A glutamate on a helix of the target, a bacterial DUF1232 domain-containing protein, lies at the centre of the site examined here, with acidic residues to one side and a leucine and a methionine to the other. The binder is a nanobody of 113 residues. All structures and outcomes are computed predictions, and none has been confirmed by experiment. Numbering is sequential along each chain and follows no antibody scheme.

The target sequence is: MLMRISFDLSDNDLRHFNLIMREARSAAKKSAPEQIISATRDLLAKLENTKVPAFVEQRLELLQMMVAMVTDDEFKLPAPEVKRALHGLAYFVEPDDLIPDHIPGLGFLDDAIMIELVARDLQHELDAYRDFCQFRETRRTLGENDGREGWLDSRRRQLLERMRRRRKKKQRS

The starting binder is: DVQLQASGGGSVQAGGSLRLSCVASQNVYRFFSVGWYRQVPGSQRERVALIVADNPTYAGSVEGRFTISRDNAKNSIYLQMNNLKPEDSAVYYCRALDEQEYWGQGTQVTVSS

Computed backbone of the complex, before any changes:
Amino acid sequence: MLMRISFDLSDNDLRHFNLIMREARSAAKKSAPEQIISATRDLLAKLENTKVPAFVEQRLELLQMMVAMVTDDEFKLPAPEVKRALHGLAYFVEPDDLIPDHIPGLGFLDDAIMIELVARDLQHELDAYRDFCQFRETRRTLGENDGREGWLDSRRRQLLERMRRRRKKKQRS
Amino acid sequence: DVQLQASGGGSVQAGGSLRLSCVASQNVYRFFSVGWYRQVPGSQRERVALIVADNPTYAGSVEGRFTISRDNAKNSIYLQMNNLKPEDSAVYYCRALDEQEYWGQGTQVTVSS
């Protein structure tokens, strides 16, 4: 059974998140990829010791996967997809948006919503990466080390092509 | 339906080691993340270690002493605990996440001075 999380967003709420996304994209144009990744990792490290609701914790795990995907030296996510991911991750560079000065549990709602929206935008990339990780570890567990670079690269290319086909099917934003 | 069975707990003196095991009814790589949590009576359950996309992370209090791993051939998740301290005493739960969250039944770890 699939878990579904639903939010009722007013027009003001949608304007709020649209403004945040626009500002994140502007910040991403001025920040080096390494700065965005480093800031995101620092945030995750700070929140490691912070008590948050399970809903928020699960979204932080999605954020961890996004960082892993863009930095995986064997998956080698292509530059256009890295740029898409960094635009989403730039939201988390702003310290004020990510400092927990709100009521516990409520103060992370905006962050959790933003993580979910970014993950949905990157769903096909994340699906490909998850399948790549599963393939890589299955072959390692079976002791198949001969030609490792070759069969990882072959599988990587298959998954990235599938990702691009699936993204094209949606052609609308 | 996913089932997780935790084992390997016990009593040990400070400085000792234990290895926790968690057997899943499904392949452990189907899950988005897998990990270990612990709970002391009267406190909330806390994260100890996670694997997300083959990348392990640890709570600061256990970093350098604990190692999380998984084994696809055995459908298992492990927590190797070294240099154990009395404050590590707790019930340890394995956890897996896909679209839903799944928990093991827990295994007691007791570290005496």

The central glutamate is Glu61. At the outset it accepts a hydrogen bond from the binder's Ser33, pairs with Arg95, and is surrounded by Phe32, Leu50 and Leu97. The binder's CDR1 and CDR2 loops also reach a second helical stretch of the target, from Tyr129 to Glu137.

## Leu97Asp

The predicted verdict on the Leu97Asp mutant is a severely impaired binder. Leu97, in CDR3, rests against the target's Gln58 and Glu61, whereas the mutant cannot be placed with confidence. Aspartate probably fails because it removes nonpolar surface and brings a negative charge beside Glu61. Leucine stays.

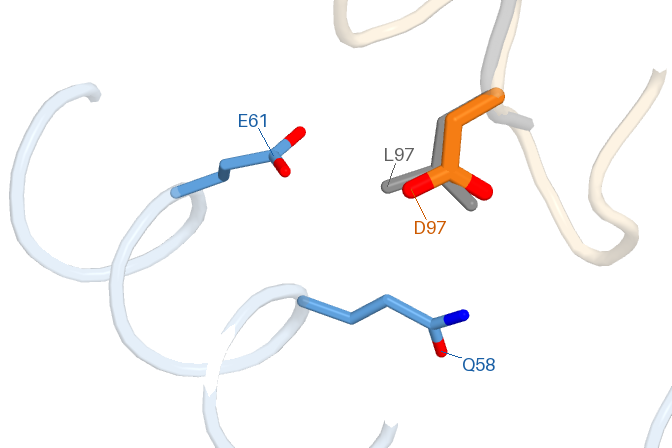
Leu97Asp beside the target's Gln58 and Glu61, with the old side chain in gray, the new one in orange and target residues in blue. Throughout, dashed lines are the polar contacts of just the one model drawn; a bond that most other predictions lack is treated as absent in the text.

## Tyr29Arg

For predicted binding, Tyr29Arg is highly beneficial. In CDR1, tyrosine lies against the target's Gln134 and Glu137 and hydrogen-bonds to the latter. Arginine keeps only the Gln134 contact, while the binder's framework Arg70 now meets Glu137 and forms a salt bridge. The benefit may therefore be indirect, arising from a small rearrangement. This mutant becomes the best design so far.

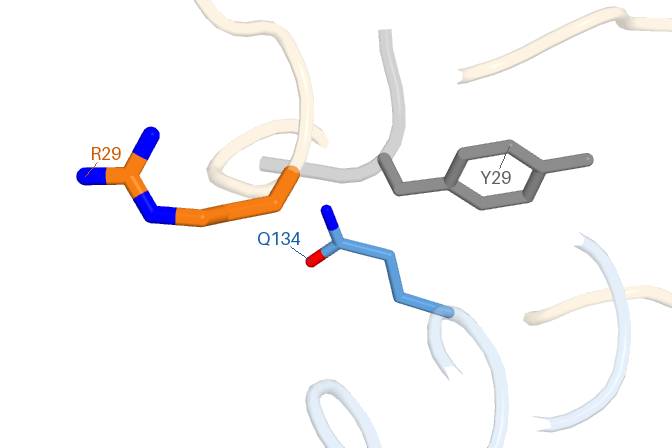
Tyr29Arg with the target's Gln134.

## Asp98Glu

When Asp98Glu is introduced into the best design so far, predicted binding holds steady. Asp98, in CDR3, has no consistent target contact, and the longer glutamate only grazes the target's Arg130. Keeping the charge at so peripheral a position apparently changes little, and the edit is not adopted.

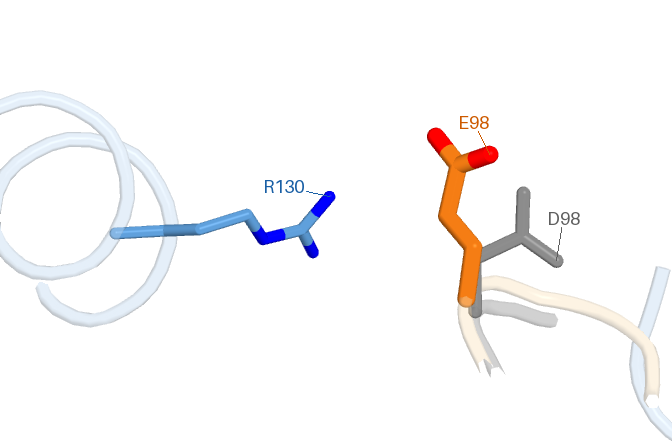
Asp98Glu with the target's Arg130.

## Arg30Met

The Arg30Met mutant is predicted to be a much poorer binder. Arg30, in CDR1, makes a backbone hydrogen bond with the target's Arg130; methionine instead lies against Gln134. The binder's Asp71 gains contact with the target's Thr141, but Arg70 loses its salt bridge to Glu137. These shifts suggest that this edge of the interface resettles, though they do not clearly account for so large a drop. The edit is discarded.

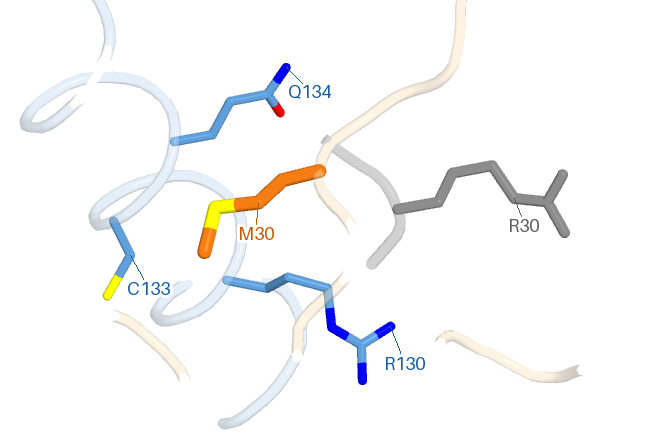
Arg30Met with the target's Arg130, Cys133 and Gln134.

## Glu101His

Glu101His is very harmful to modelled binding. Glu101, in CDR3, hydrogen-bonds to the target's Gln58, and with histidine no reliable binding geometry emerges. A carboxylate is a good acceptor for a glutamine amide, and the ring may be unable to reproduce that geometry. Glutamate is retained.

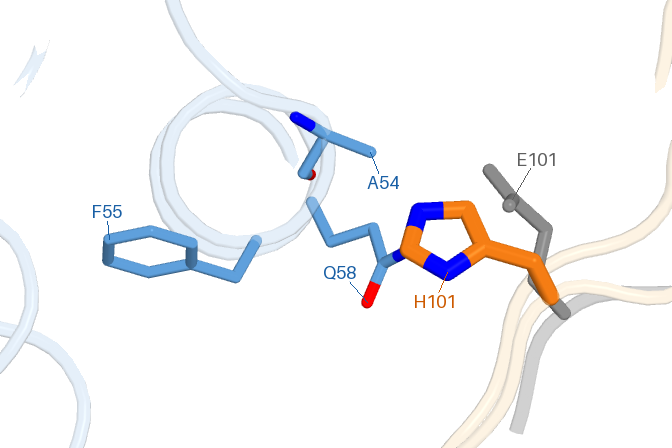
Glu101His with the target's Ala54, Phe55 and Gln58.

## Ser33Arg

With Ser33Arg, predicted binding declines sharply. The small hydroxyl of Ser33, in CDR1, hydrogen-bonds to the target's Glu61, while the arginine mutant has no dependable placement. Although the new charge complements glutamate, this crowded spot probably lacks room for a long side chain. Serine stays.

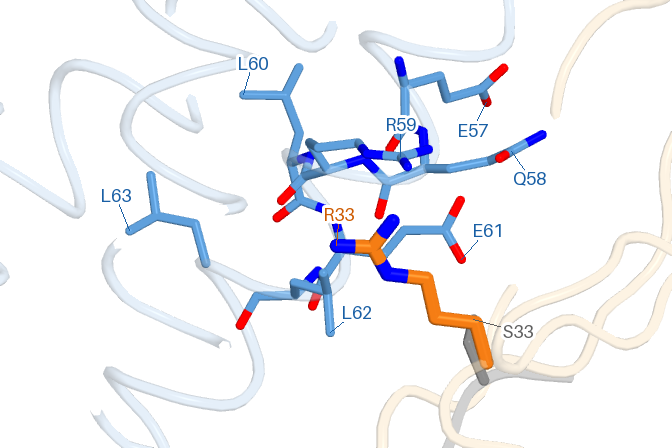
Ser33Arg against the target's residues Glu57 to Leu63, including Glu61.

## Arg29His + Asp54Gln + Thr57Gly

The computed verdict on Arg29His + Asp54Gln + Thr57Gly is a greatly weakened binder. Beforehand, Arg29 contacts the target's Gln134 and Thr57, in CDR2, brushes Gln64. Asp54, also in CDR2, lies against the target's Cys133 and Glu137 and forms a salt bridge with Arg136, despite the like charge of nearby Asp72. The mutant's position is uncertain. Neutral glutamine cannot keep the salt bridge, but no single edit can be blamed, and none is kept.

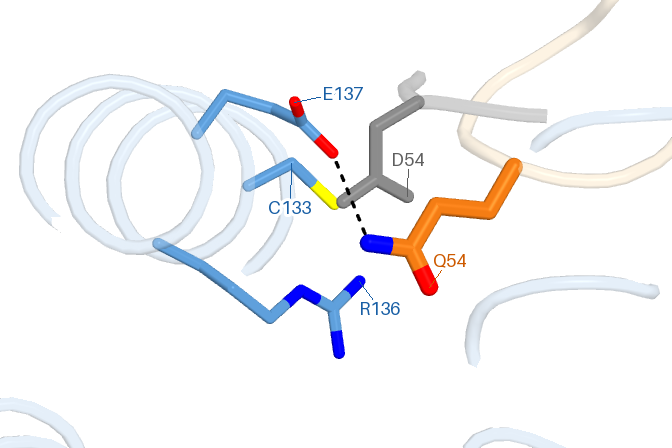
Asp54Gln, one of the three edits, with the target's Cys133, Arg136 and Glu137.

## Asp54Tyr

For predicted binding, Asp54Tyr alone is strongly detrimental. A bulky neutral ring replaces the carboxylate paired with the target's Arg136, and no credible complex results. Lost charge, added bulk or both may be responsible, and any relief of repulsion from the target's Asp72 does not compensate. The edit is set aside.

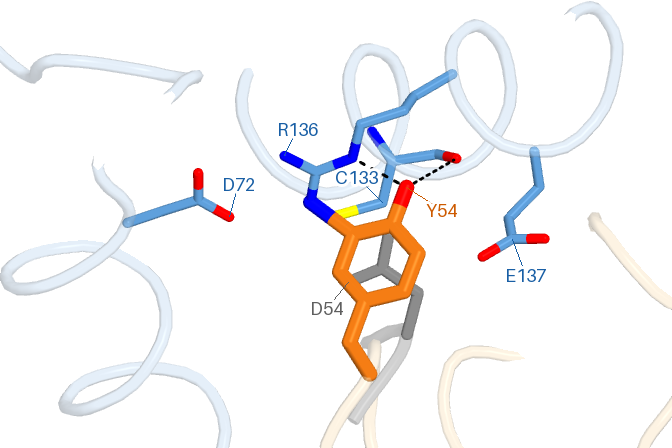
Asp54Tyr with the target's Asp72, Cys133, Arg136 and Glu137.

## Arg29Tyr + Phe31Met + Asp54Pro

When Arg29Tyr + Phe31Met + Asp54Pro is introduced, modelled binding falls steeply. The mutant, which cannot be reliably positioned, reverses the earlier favorable edit beside the target's Gln134, replaces a CDR1 ring that only skims Arg130, and removes the partner of Arg136. Proline may also constrain CDR2. The effects cannot be separated, and all three edits are dropped.

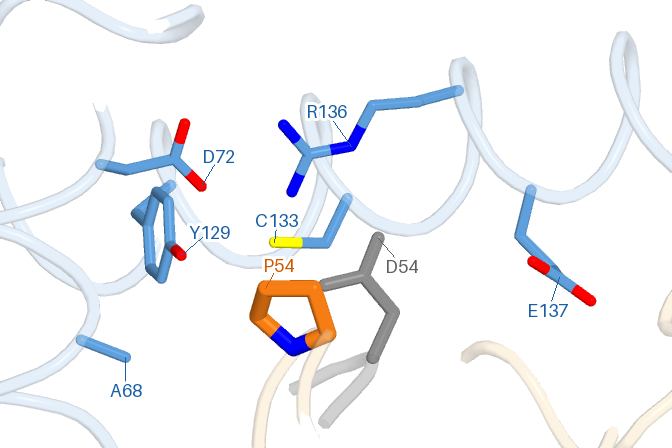
Asp54Pro, one of the three edits, with target residues including Asp72, Cys133, Arg136 and Glu137.

## Asp98Pro

The Asp98Pro mutant is predicted to bind far less well. Its placement is uncertain, and contacts offer no explanation, since Asp98 has no stable partner on the target. Given that glutamate is tolerated, proline may distort the CDR3 backbone, or the negative charge may matter indirectly. Aspartate remains.

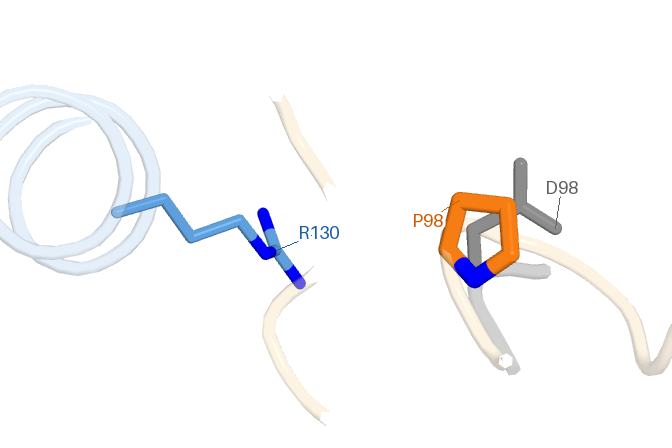
Asp98Pro with the target's Arg130.

## Arg30Ser + Ala53Ile + Asp54Glu

Arg30Ser + Ala53Ile + Asp54Glu is beneficial for predicted binding. In CDR2, Ala53 contacts the target's Tyr129 and Cys133, and the larger isoleucine also reaches Met65, plausibly filling this nonpolar patch better. Glu54 preserves the salt bridge with Arg136, though it loses its packing on Cys133 and Glu137 and sits near the like charges of Asp72 and Glu137. Ser30 gives up the backbone hydrogen bond and only lightly touches Arg130 and Gln134.

The binder's Arg47 and Arg70 lose their salt bridges to the target's Glu48 and Glu137, respectively. Neither the Arg70 bridge nor arginine at position 30 is thus indispensable. No edit can be credited alone, and all three enter the best design so far.

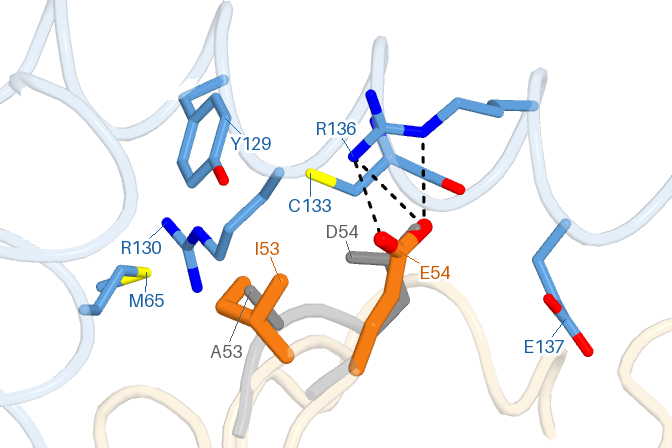
Asp54Glu and Ala53Ile with the target's Met65, Tyr129, Arg130, Cys133, Arg136 and Glu137.

## Ile53His

On introducing Ile53His, predicted binding deteriorates greatly. Isoleucine nestles against the target's Met65, Tyr129 and Cys133, whereas histidine yields no trustworthy arrangement. A flat, polar ring probably suits this patch less well than the aliphatic alanine or isoleucine. Isoleucine is kept.

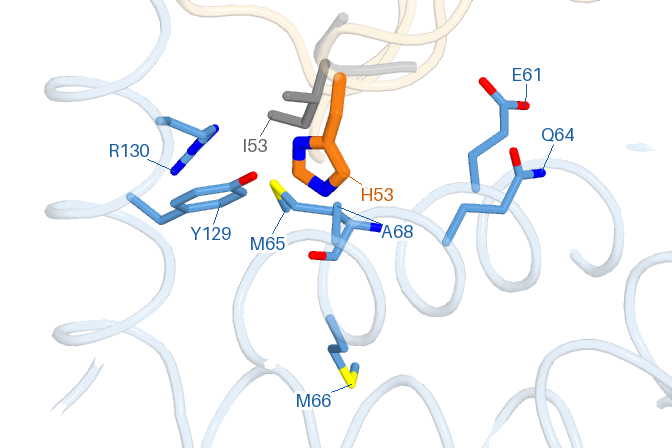
Ile53His with target residues including Met65, Tyr129 and Arg130.

## Leu50Tyr

The predicted verdict on Leu50Tyr is an improved binder. Leu50, in CDR2, contacts the target's Glu61; tyrosine instead lies against Glu48 and Gln64 and hydrogen-bonds to both. The binder's framework Arg47 also gains salt bridges with Glu48 and Glu61 and settles against Glu57. A longer side chain ending in a hydroxyl appears well matched to this polar surface. The edit joins the best design so far.

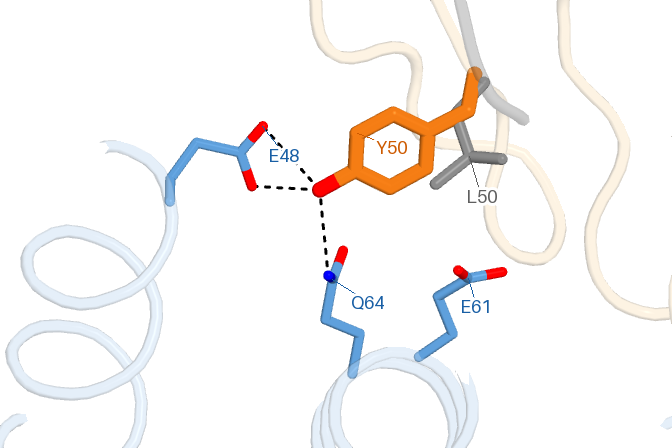
Leu50Tyr with the target's Glu48, Glu61 and Gln64.

## Glu101Lys

For computed binding, Glu101Lys is highly damaging. Glu101 hydrogen-bonds to the target's Gln58 but lies near the like-charged Glu57. Lysine forms a salt bridge with Glu57, contacts the target's Ala54 and hydrogen-bonds to the backbone of the target's Val52. The binder shifts, however, and its Phe32 leaves Glu61, Met65 and Arg130. New contacts from Phe32, Tyr50 and Ile53 do not compensate. Together with the histidine result, this suggests that Glu101 helps hold the binder in register. The edit is rejected.

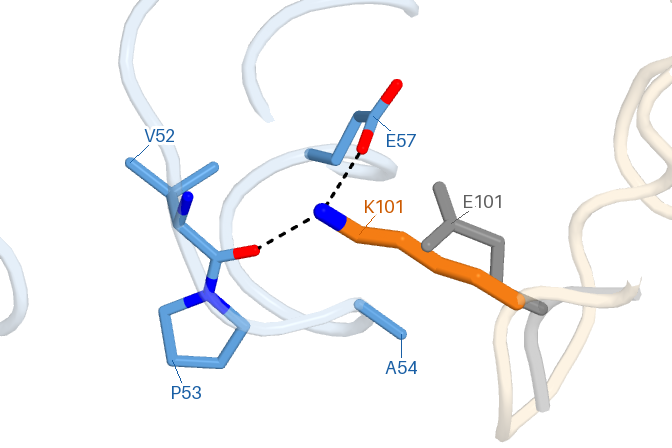
Glu101Lys with the target's Val52, Pro53, Ala54 and Glu57.

## Thr57Lys

When Thr57Lys is introduced, predicted binding is essentially unchanged. Threonine rests against the target's Glu48, while lysine merely brushes Glu48 and Gln64 and forms no salt bridge. A flexible charge at this rim seems to add little, so threonine stays.

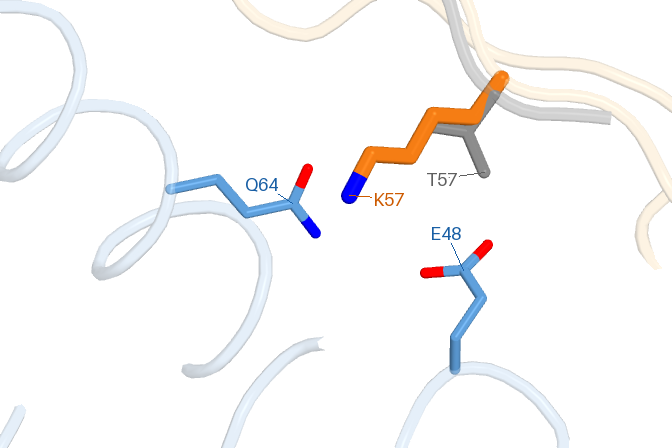
Thr57Lys with the target's Glu48 and Gln64.

## What the target favors

The best design overall carries Tyr29Arg + Arg30Ser + Leu50Tyr + Ala53Ile + Asp54Glu. It is predicted to bind far better than the starting binder, and its interface is modelled with confidence.

Its sequence is: DVQLQASGGGSVQAGGSLRLSCVASQNVRSFFSVGWYRQVPGSQRERVAYIVIENPTYAGSVEGRFTISRDNAKNSIYLQMNNLKPEDSAVYYCRALDEQEYWGQGTQVTVSS

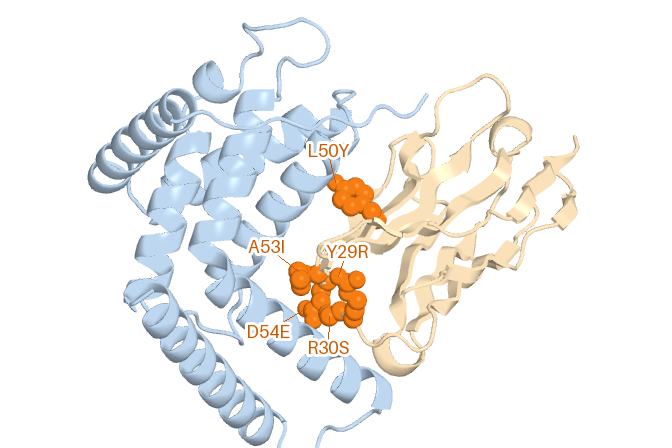
The final complex, with the target in pale blue, the binder in pale orange and side chains that differ from the start as orange spheres.

The predictions favor a binder that meets the target's acidic cluster of Glu48, Glu57 and Glu61 with arginines at 47 and 95 and with hydroxyls from Ser33, Tyr37 and Tyr50. Nonpolar side chains carry the adjoining surface: the binder's Phe32, Val52 and Ile53 gather around the target's Met65, and Leu97 covers Gln58 and Glu61. Acidic residues are preferred at 54, facing Arg136, and at 101, facing Gln58. Arginine is favored over tyrosine at 29, perhaps indirectly, while 57 accepts threonine or lysine and 98 either acid.

The predictions argue against arginine at 33, aspartate at 97, histidine at 53, methionine at 30, proline at 98, and the tested non-acidic replacements at 54 and 101. Although the site is acidic, added positive charge is not favored where it is likely to crowd the centre or pull the binder out of register.